User: An arginine stands out from a helix of primosomal replication protein N from Betaproteobacteria, one turn from a glutamate. I have a nanobody design for that face of the protein.

Target: MDTNRLTLTGVVAELEALRYTPAGVPLVGLRIRHESQQIEAGAARRVNVEMAAVAIGEMAQRISALPSGSRISVEGFLARKSQQSYQIVLHICSLKTV

Starting nanobody: QVQLVESGGGLVQPGGSLRLSCAASRSISGALASGWYRQAPGKERESVASHYRNGSILYADSVKGRFTISRDNAKNTVYLQMNSLKPEDTAVYYCTTKFLGDKDNSWGQGTQVTVSS

Backbone model:
């Protein structure tokens, strides 16, 4: 069975307004800005990335209440934004403030 | 638009207790969240406890079992009961609330908590 799990720590860069699916499920999108130092092929590398993310349900309510500039640690899975998109979105399943 | 005023901070010995209060200038019962953040010198502000509109509560791992958030809707007040205090709890504690439709949180001015022998 393939695994699909990503853990990321970063700062909330953009936070969209809380909205609802037609079925009434809360939904929120955000961008997480990550910066770290990594070792790749024996060499240090500074990594900067801004990750598109989404949360639904209770997680959306928690995410939507975050202040601007919050530092968070999240875990979730990656999926395409849509069938027709190359954009990858992190679906947040757990939230921990750091 | 909402004003938040914290009180109840002070100097306490390790193992002691303090109760923080946050008085809001208007009703907070409908807020998306109300809660407490803290900031120690030279560190970033961090979440301590949050009370969400749906009734759920989230605590930072470092305070679970020691701190309890609550609110009194009749008084528009949020409380943080802090037990078994440790030196690492030393920080300025800020009350915050966020309403549906607001761009960002409202913040109080903060109350100092110092845990030292």

How do they meet?

Reply: Nothing here is measured in a lab; structures and outcomes alike are computed. Numbering is sequential along each chain, with no antibody scheme. The binder's CDR2 faces the target helix carrying E58, R62 and A65, while CDR3 and the framework gather around the target's P67 loop. Framework residues also reach the neighbouring strands.

User: For the first round, which direction does binding move with S56N?

Reply: Sharply downward, by prediction. The binder's S56, in CDR2, hydrogen bonds to the target's E58. With asparagine, no reliable complex emerges, so the longer amide may fit poorly where a small hydroxyl sits. The starting design remains the current lead.

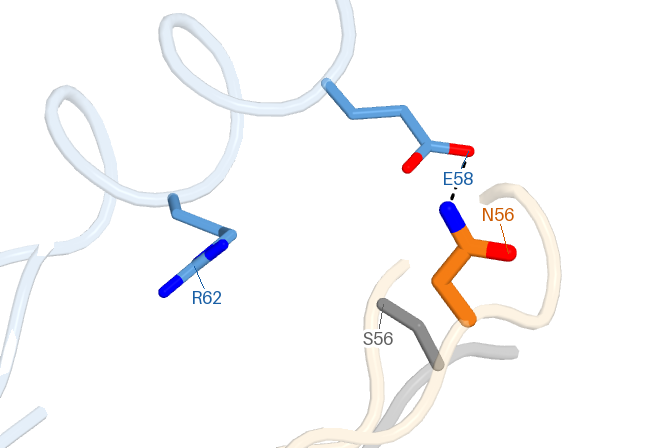
S56N near the target's E58 and R62, with the old side chain gray, the new one orange and target residues blue. In every panel, a dashed line is a polar contact in that particular model; some don't hold up in repeat predictions, and the text doesn't count them.

User: I'm worried L32R+Y52L might wreck binding. Should I be?

Reply: Yes, binding is predicted to worsen. L32 in CDR1 grazes the target's S64 and A65, and Y52 in CDR2 rests against R62 and A65. The variant has no dependable placement. Either the added charge or the lost ring could be responsible, and neither substitution is kept.

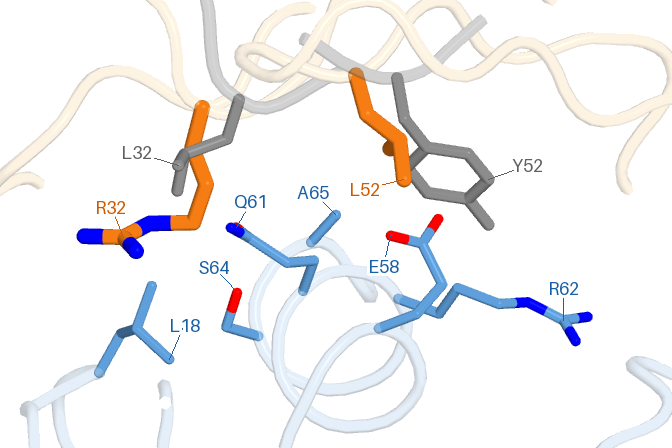
L32R+Y52L with the target's R62, S64 and A65.

User: How would binding shift if the binder took on Y52F+N54D?

Reply: It would probably strengthen, making this the current lead. F52 keeps the ring against the target's R62 and A65. In the same loop, N54 only brushes E58 and Q61, whereas D54 forms a salt bridge with R62, despite lying near the like-charged E58. The binder's S56 switches its hydrogen bond from E58 to R62, and its L32 and L58 settle against the target's A65 and L95, respectively. The salt bridge is a plausible cause, but this round cannot separate the substitutions.

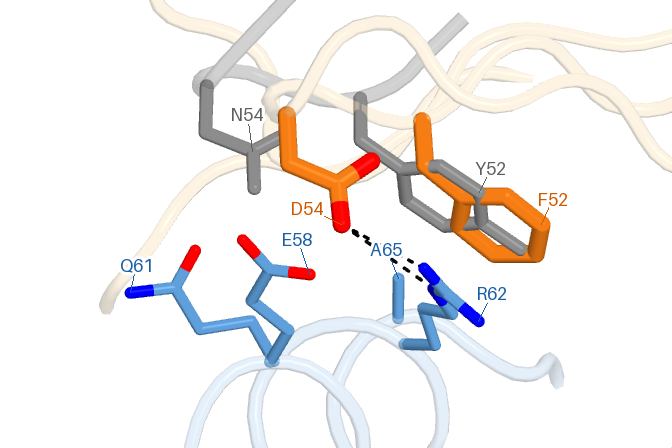
Y52F+N54D with the target's E58, Q61, R62 and A65.

User: Which way does binding go with D54Y+D104G?

Reply: Far downward in the prediction, so the current lead stays. Tyrosine removes the charge that pairs with the target's R62. Glycine removes the CDR3 side chain of D104, which lies against and hydrogen bonds to the target's S68. No convincing complex remains, and either loss could matter.

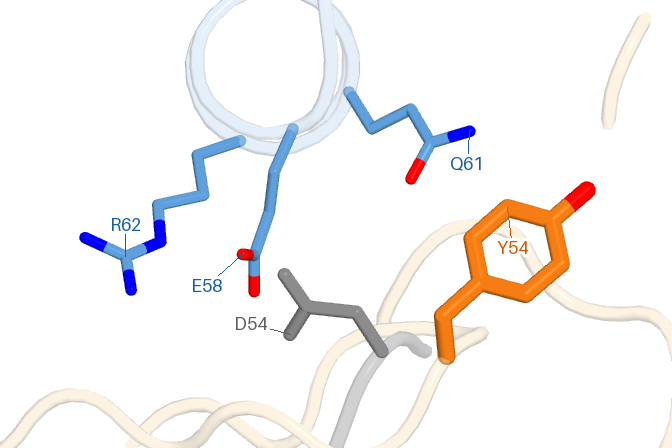
D54Y beside the target's E58, Q61 and R62.

User: Should I worry about S56D+D104F?

Reply: Yes, predicted binding weakens, and the pair is dropped. D56 replaces a hydrogen bond to the target's R62 with a salt bridge, but F104 gives up the S68 contacts and finds no stable partner. The binder's K98 also loses its bond to the target's L66 backbone. An extra salt bridge evidently doesn't guarantee a gain, though the fault could lie with either substitution.

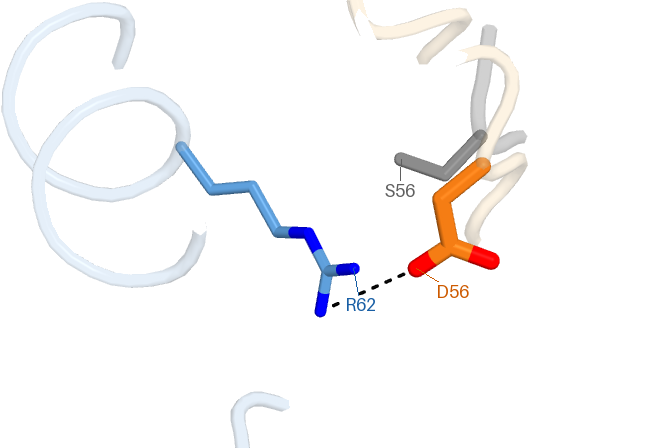
S56D beside the target's R62.

User: How would binding shift with D54P alone?

Reply: It would likely weaken, leaving the current lead in place. Proline cannot pair with the target's R62 and merely skims Q61, while the binder's L32 slips off A65. The missing charge is a reasonable explanation, although proline also constrains the loop.

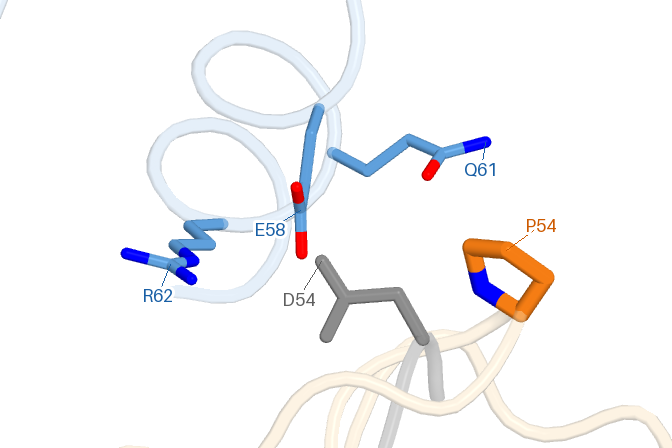
D54P with the target's E58, Q61 and R62.

User: Which direction does binding move with S56T?

Reply: Upward, as modelled, and T56 joins the current lead. Threonine keeps serine's hydrogen bond to the target's R62 and adds close packing against it, presumably through the extra methyl group. That seems to outweigh two lost contacts, between the binder's L58 and the target's T97 and between the binder's K98 and the target's L66 backbone.

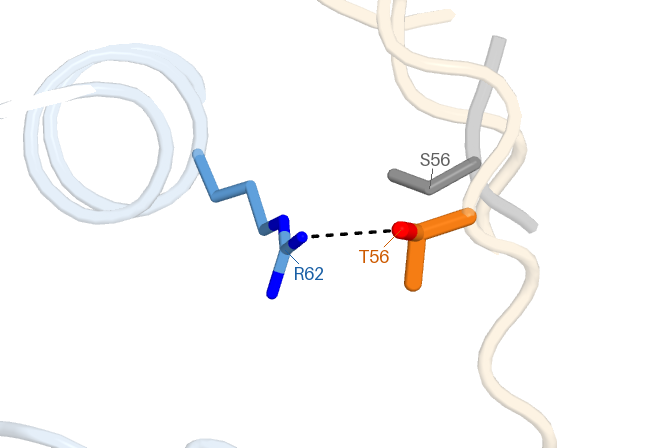
S56T beside the target's R62.

User: Could L32W+F52E wreck binding?

Reply: Yes, a large drop is predicted, so neither is kept. L32 lightly touches the target's Q61, S64 and A65, and F52 covers R62 and A65. The variant finds no trustworthy binding position. Glutamate might seem a partner for R62, but it sacrifices the ring's nonpolar surface, and tryptophan may crowd the helix.

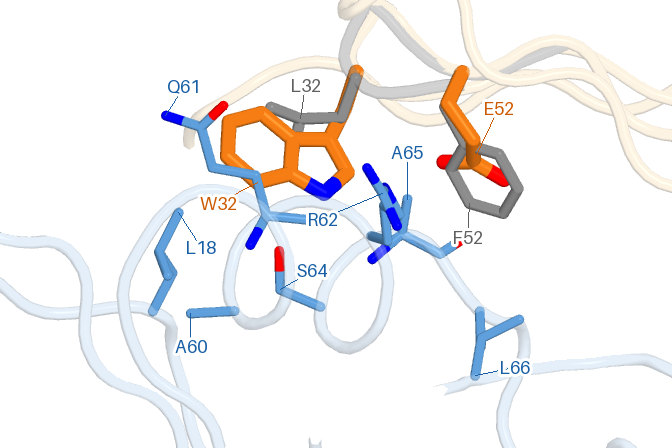
L32W+F52E laid onto the earlier design's pose, near the target's Q61, R62, S64 and A65.

User: What would happen if the binder took on S29F+A33G?

Reply: Binding would probably strengthen, and this becomes the current lead. The substituted CDR1 residues' own contacts don't explain it: position 29 has no lasting target contact either way, and position 33 only grazes A65. Nearby, however, L32 now nestles against the target's L18, Q61 and S64, while the binder's L100 leaves L18. The pair may let CDR1 settle differently, but neither can be credited alone.

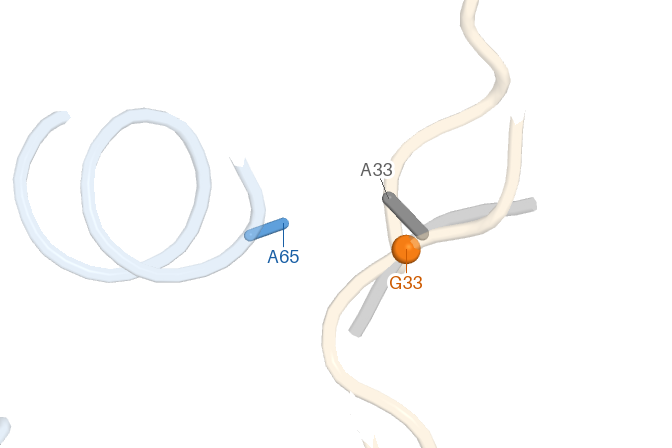
A33G beside the target's A65.

User: Which way does binding move with L32V+F52N?

Reply: Steeply downward, by prediction, and the current lead holds. L32 now spans the target's L18, Q61, S64 and A65, while F52 lies over R62, A65 and L66. Valine is shorter, and asparagine is smaller and polar, so both plausibly strip away packing. The variant's placement is too uncertain to show which matters more.

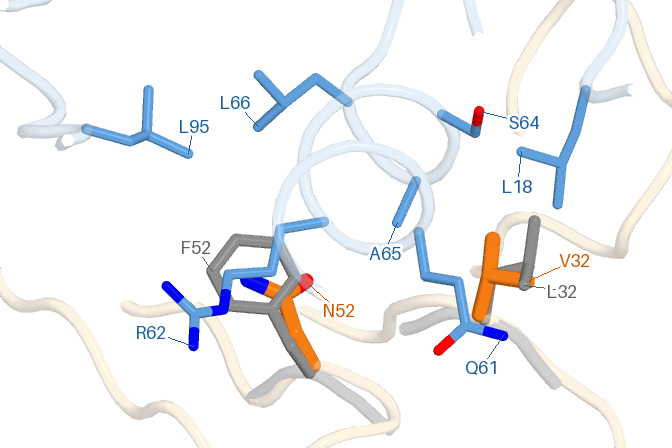
L32V+F52N laid onto the earlier design's pose, near the target's L18, Q61, R62, A65 and L66.

User: I'm worried about D54N. Should I be?

Reply: Yes, binding is predicted to worsen greatly, so D54 stays. Asparagine has nearly the same shape but no charge. The salt bridge to the target's R62 disappears, leaving only glancing contact with E58 and Q61. The binder's L32 also loses L18 and Q61, and F52 loses L66. This single substitution suggests that pairing with R62 is worth more than avoiding repulsion from E58.

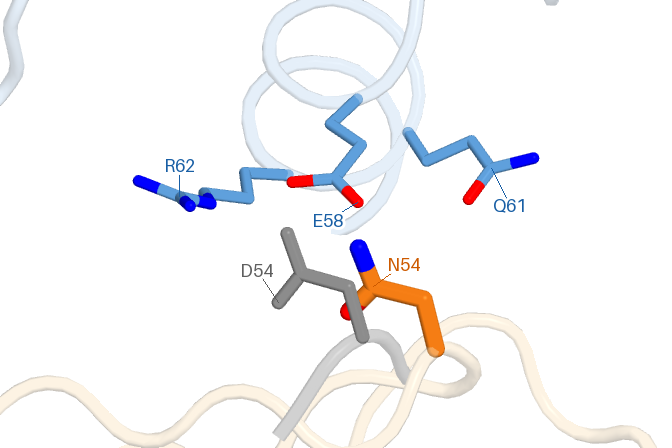
D54N with the target's E58, Q61 and R62.

User: How would binding shift with D54Q?

Reply: It would likely weaken a great deal, and D54 is retained. Glutamine lies against the target's E58 and Q61 and hydrogen bonds to Q61, but it forms no salt bridge with R62, and the binder's L32 loses contact with Q61. A neutral hydrogen bond apparently cannot replace the charge pair.

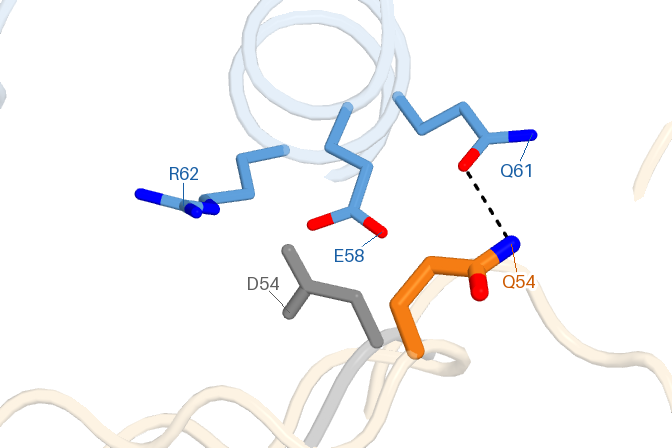
D54Q with the target's E58, Q61 and R62.

User: Which direction does binding take with F52L?

Reply: Far downward, as computed, so F52 stays. Phenylalanine lies across the target's R62, A65 and L66, whereas leucine yields no credible complex. Being hydrophobic seems insufficient here. A flat ring probably covers the arginine's long side chain and the adjacent helix surface better than a branched one does.

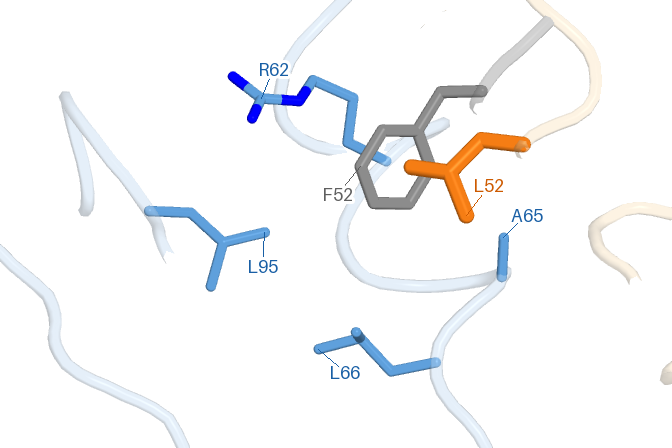
F52L with the target's R62, A65, L66 and L95.

User: Is L32I+T96R a cause for worry?

Reply: Yes, predicted binding falls heavily, and the pair is discarded. Isoleucine moves the branch point of a side chain fitted against the target's L18, Q61, S64 and A65. The binder's T96, at the base of CDR3, only brushes the target's P67, and arginine adds bulk and charge there. With no reliable arrangement for the variant, the cause stays open.

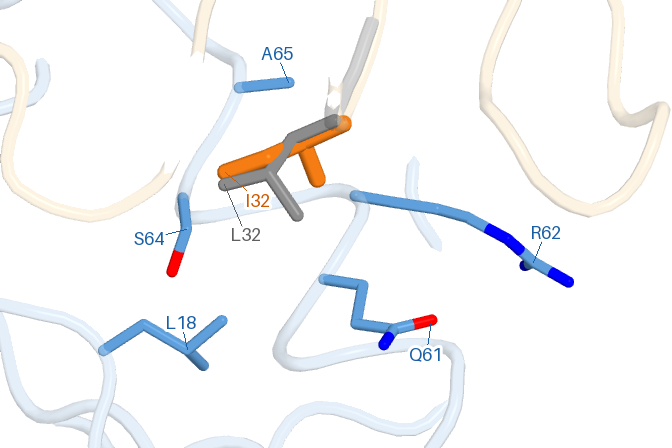
L32I laid onto the earlier design's pose, near the target's L18, Q61, S64 and A65.

User: How would binding respond to F52W?

Reply: It would likely weaken severely, so the current lead is unchanged. Phenylalanine's fit against the target's R62, A65 and L66 gives way to no well-defined complex. Tryptophan is aromatic too, but its double ring may be too large. Together with leucine, it suggests that both size and shape matter.

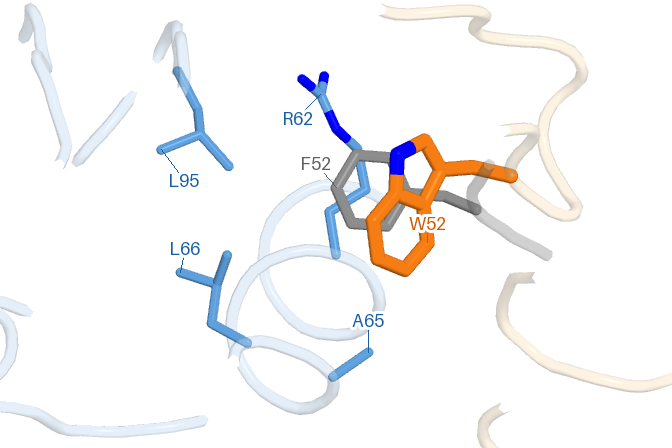
F52W with the target's R62, A65, L66 and L95.

User: Which way does binding go with G33P+D54Y?

Reply: Sharply downward in the prediction, and neither carries forward. G33 just touches the target's A65, and proline would stiffen the backbone beside the binder's L32. Tyrosine again removes the salt bridge to the target's R62. The variant cannot be placed reliably, which fits the other losses of D54, though proline may contribute.

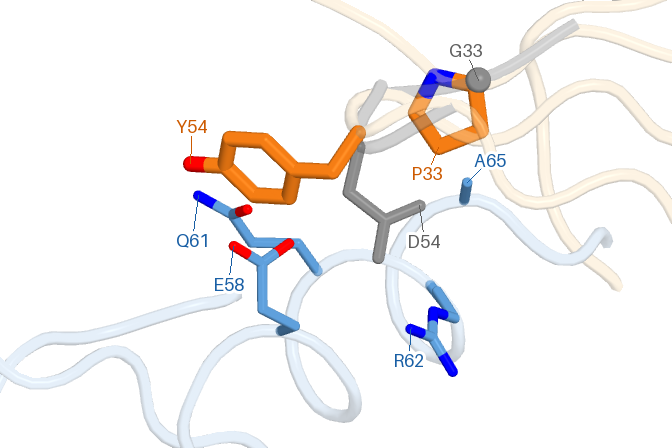
G33P+D54Y laid onto the earlier design's pose, near the target's E58, Q61, R62 and A65.

User: Should I fear for binding with Y59L+N105L?

Reply: Yes, it is expected to worsen greatly, so the current lead stands. Y59 in CDR2 only skims the target's T97. N105 in CDR3 hydrogen bonds to the target's A65 backbone and leans on P67, and a leucine side chain cannot make that bond. No dependable complex results, but Y59L could also disturb the binder's own structure.

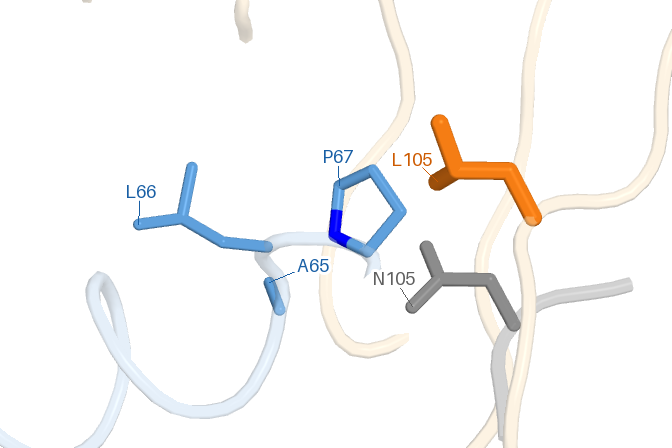
N105L with the target's A65, L66 and P67.

User: How would binding shift if the binder took on F52Y+T56S?

Reply: It would likely weaken considerably, so both are set aside. These restore the starting residues. Y52 still meets the target's R62 and A65 but not L66, and S56 keeps the hydrogen bond to R62 without the packing. The binder's L32 loses L18 and Q61, and N105 loses its bond to A65. Polar contacts regained elsewhere, including a salt bridge from the binder's D61 to the target's K96, don't compensate. The earlier S56T result suggests serine accounts for some of the drop; tyrosine's share is unresolved.

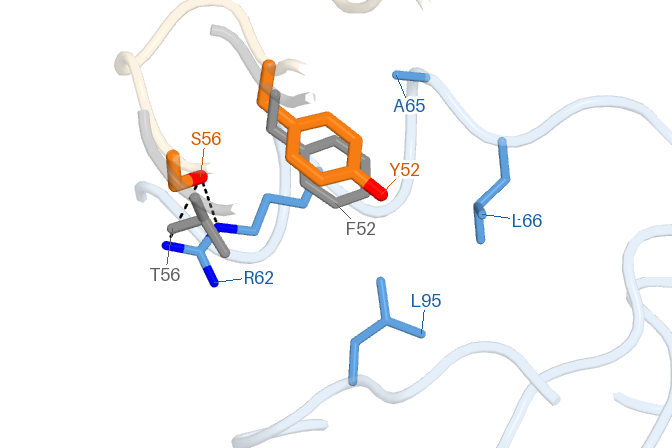
F52Y+T56S with the target's R62, A65, L66 and L95.

User: Which design comes out best overall?

Reply: The one carrying S29F+A33G+Y52F+N54D+S56T. It is predicted to bind far better than the start, with a confidently modelled interface.

Final nanobody: QVQLVESGGGLVQPGGSLRLSCAASRSIFGALGSGWYRQAPGKERESVASHFRDGTILYADSVKGRFTISRDNAKNTVYLQMNSLKPEDTAVYYCTTKFLGDKDNSWGQGTQVTVSS

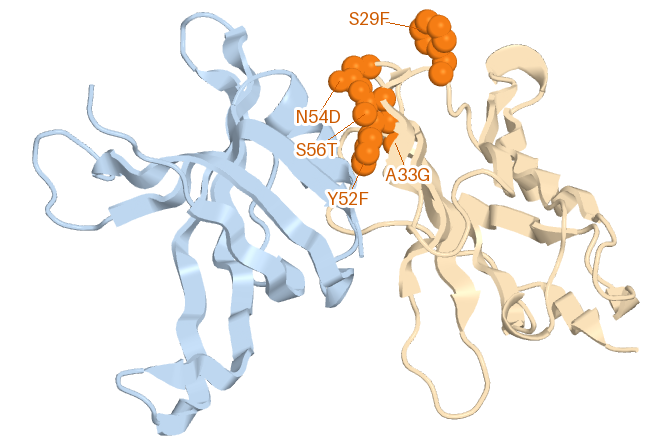
The whole final complex, with the target pale blue, the binder pale orange and side chains that differ from the start as orange spheres.

User: So what does this target want from a binder?

Reply: The predictions favor surrounding the target's R62 with three kinds of CDR2 side chain: a phenylalanine ring at 52, a negatively charged aspartate at 54, and a threonine at 56 that both hydrogen bonds and packs.

They also favor keeping the binder's L32 against the target's L18 and helix, and its K98 and N105 bonding to the backbone of the target's S64 and A65. Around the edge, the binder's Y37 and W107 meet the target's P67, its L58 meets L95, and its S47 meets T97. Support for these is less direct, since L32 and N105 change only in paired substitutions and the others never change.

The things to avoid, by prediction, are a neutral residue at 54, leucine or tryptophan at 52, and asparagine at 56. Extra salt bridges elsewhere are not expected to make up for a poorer fit around the target's R62 and A65.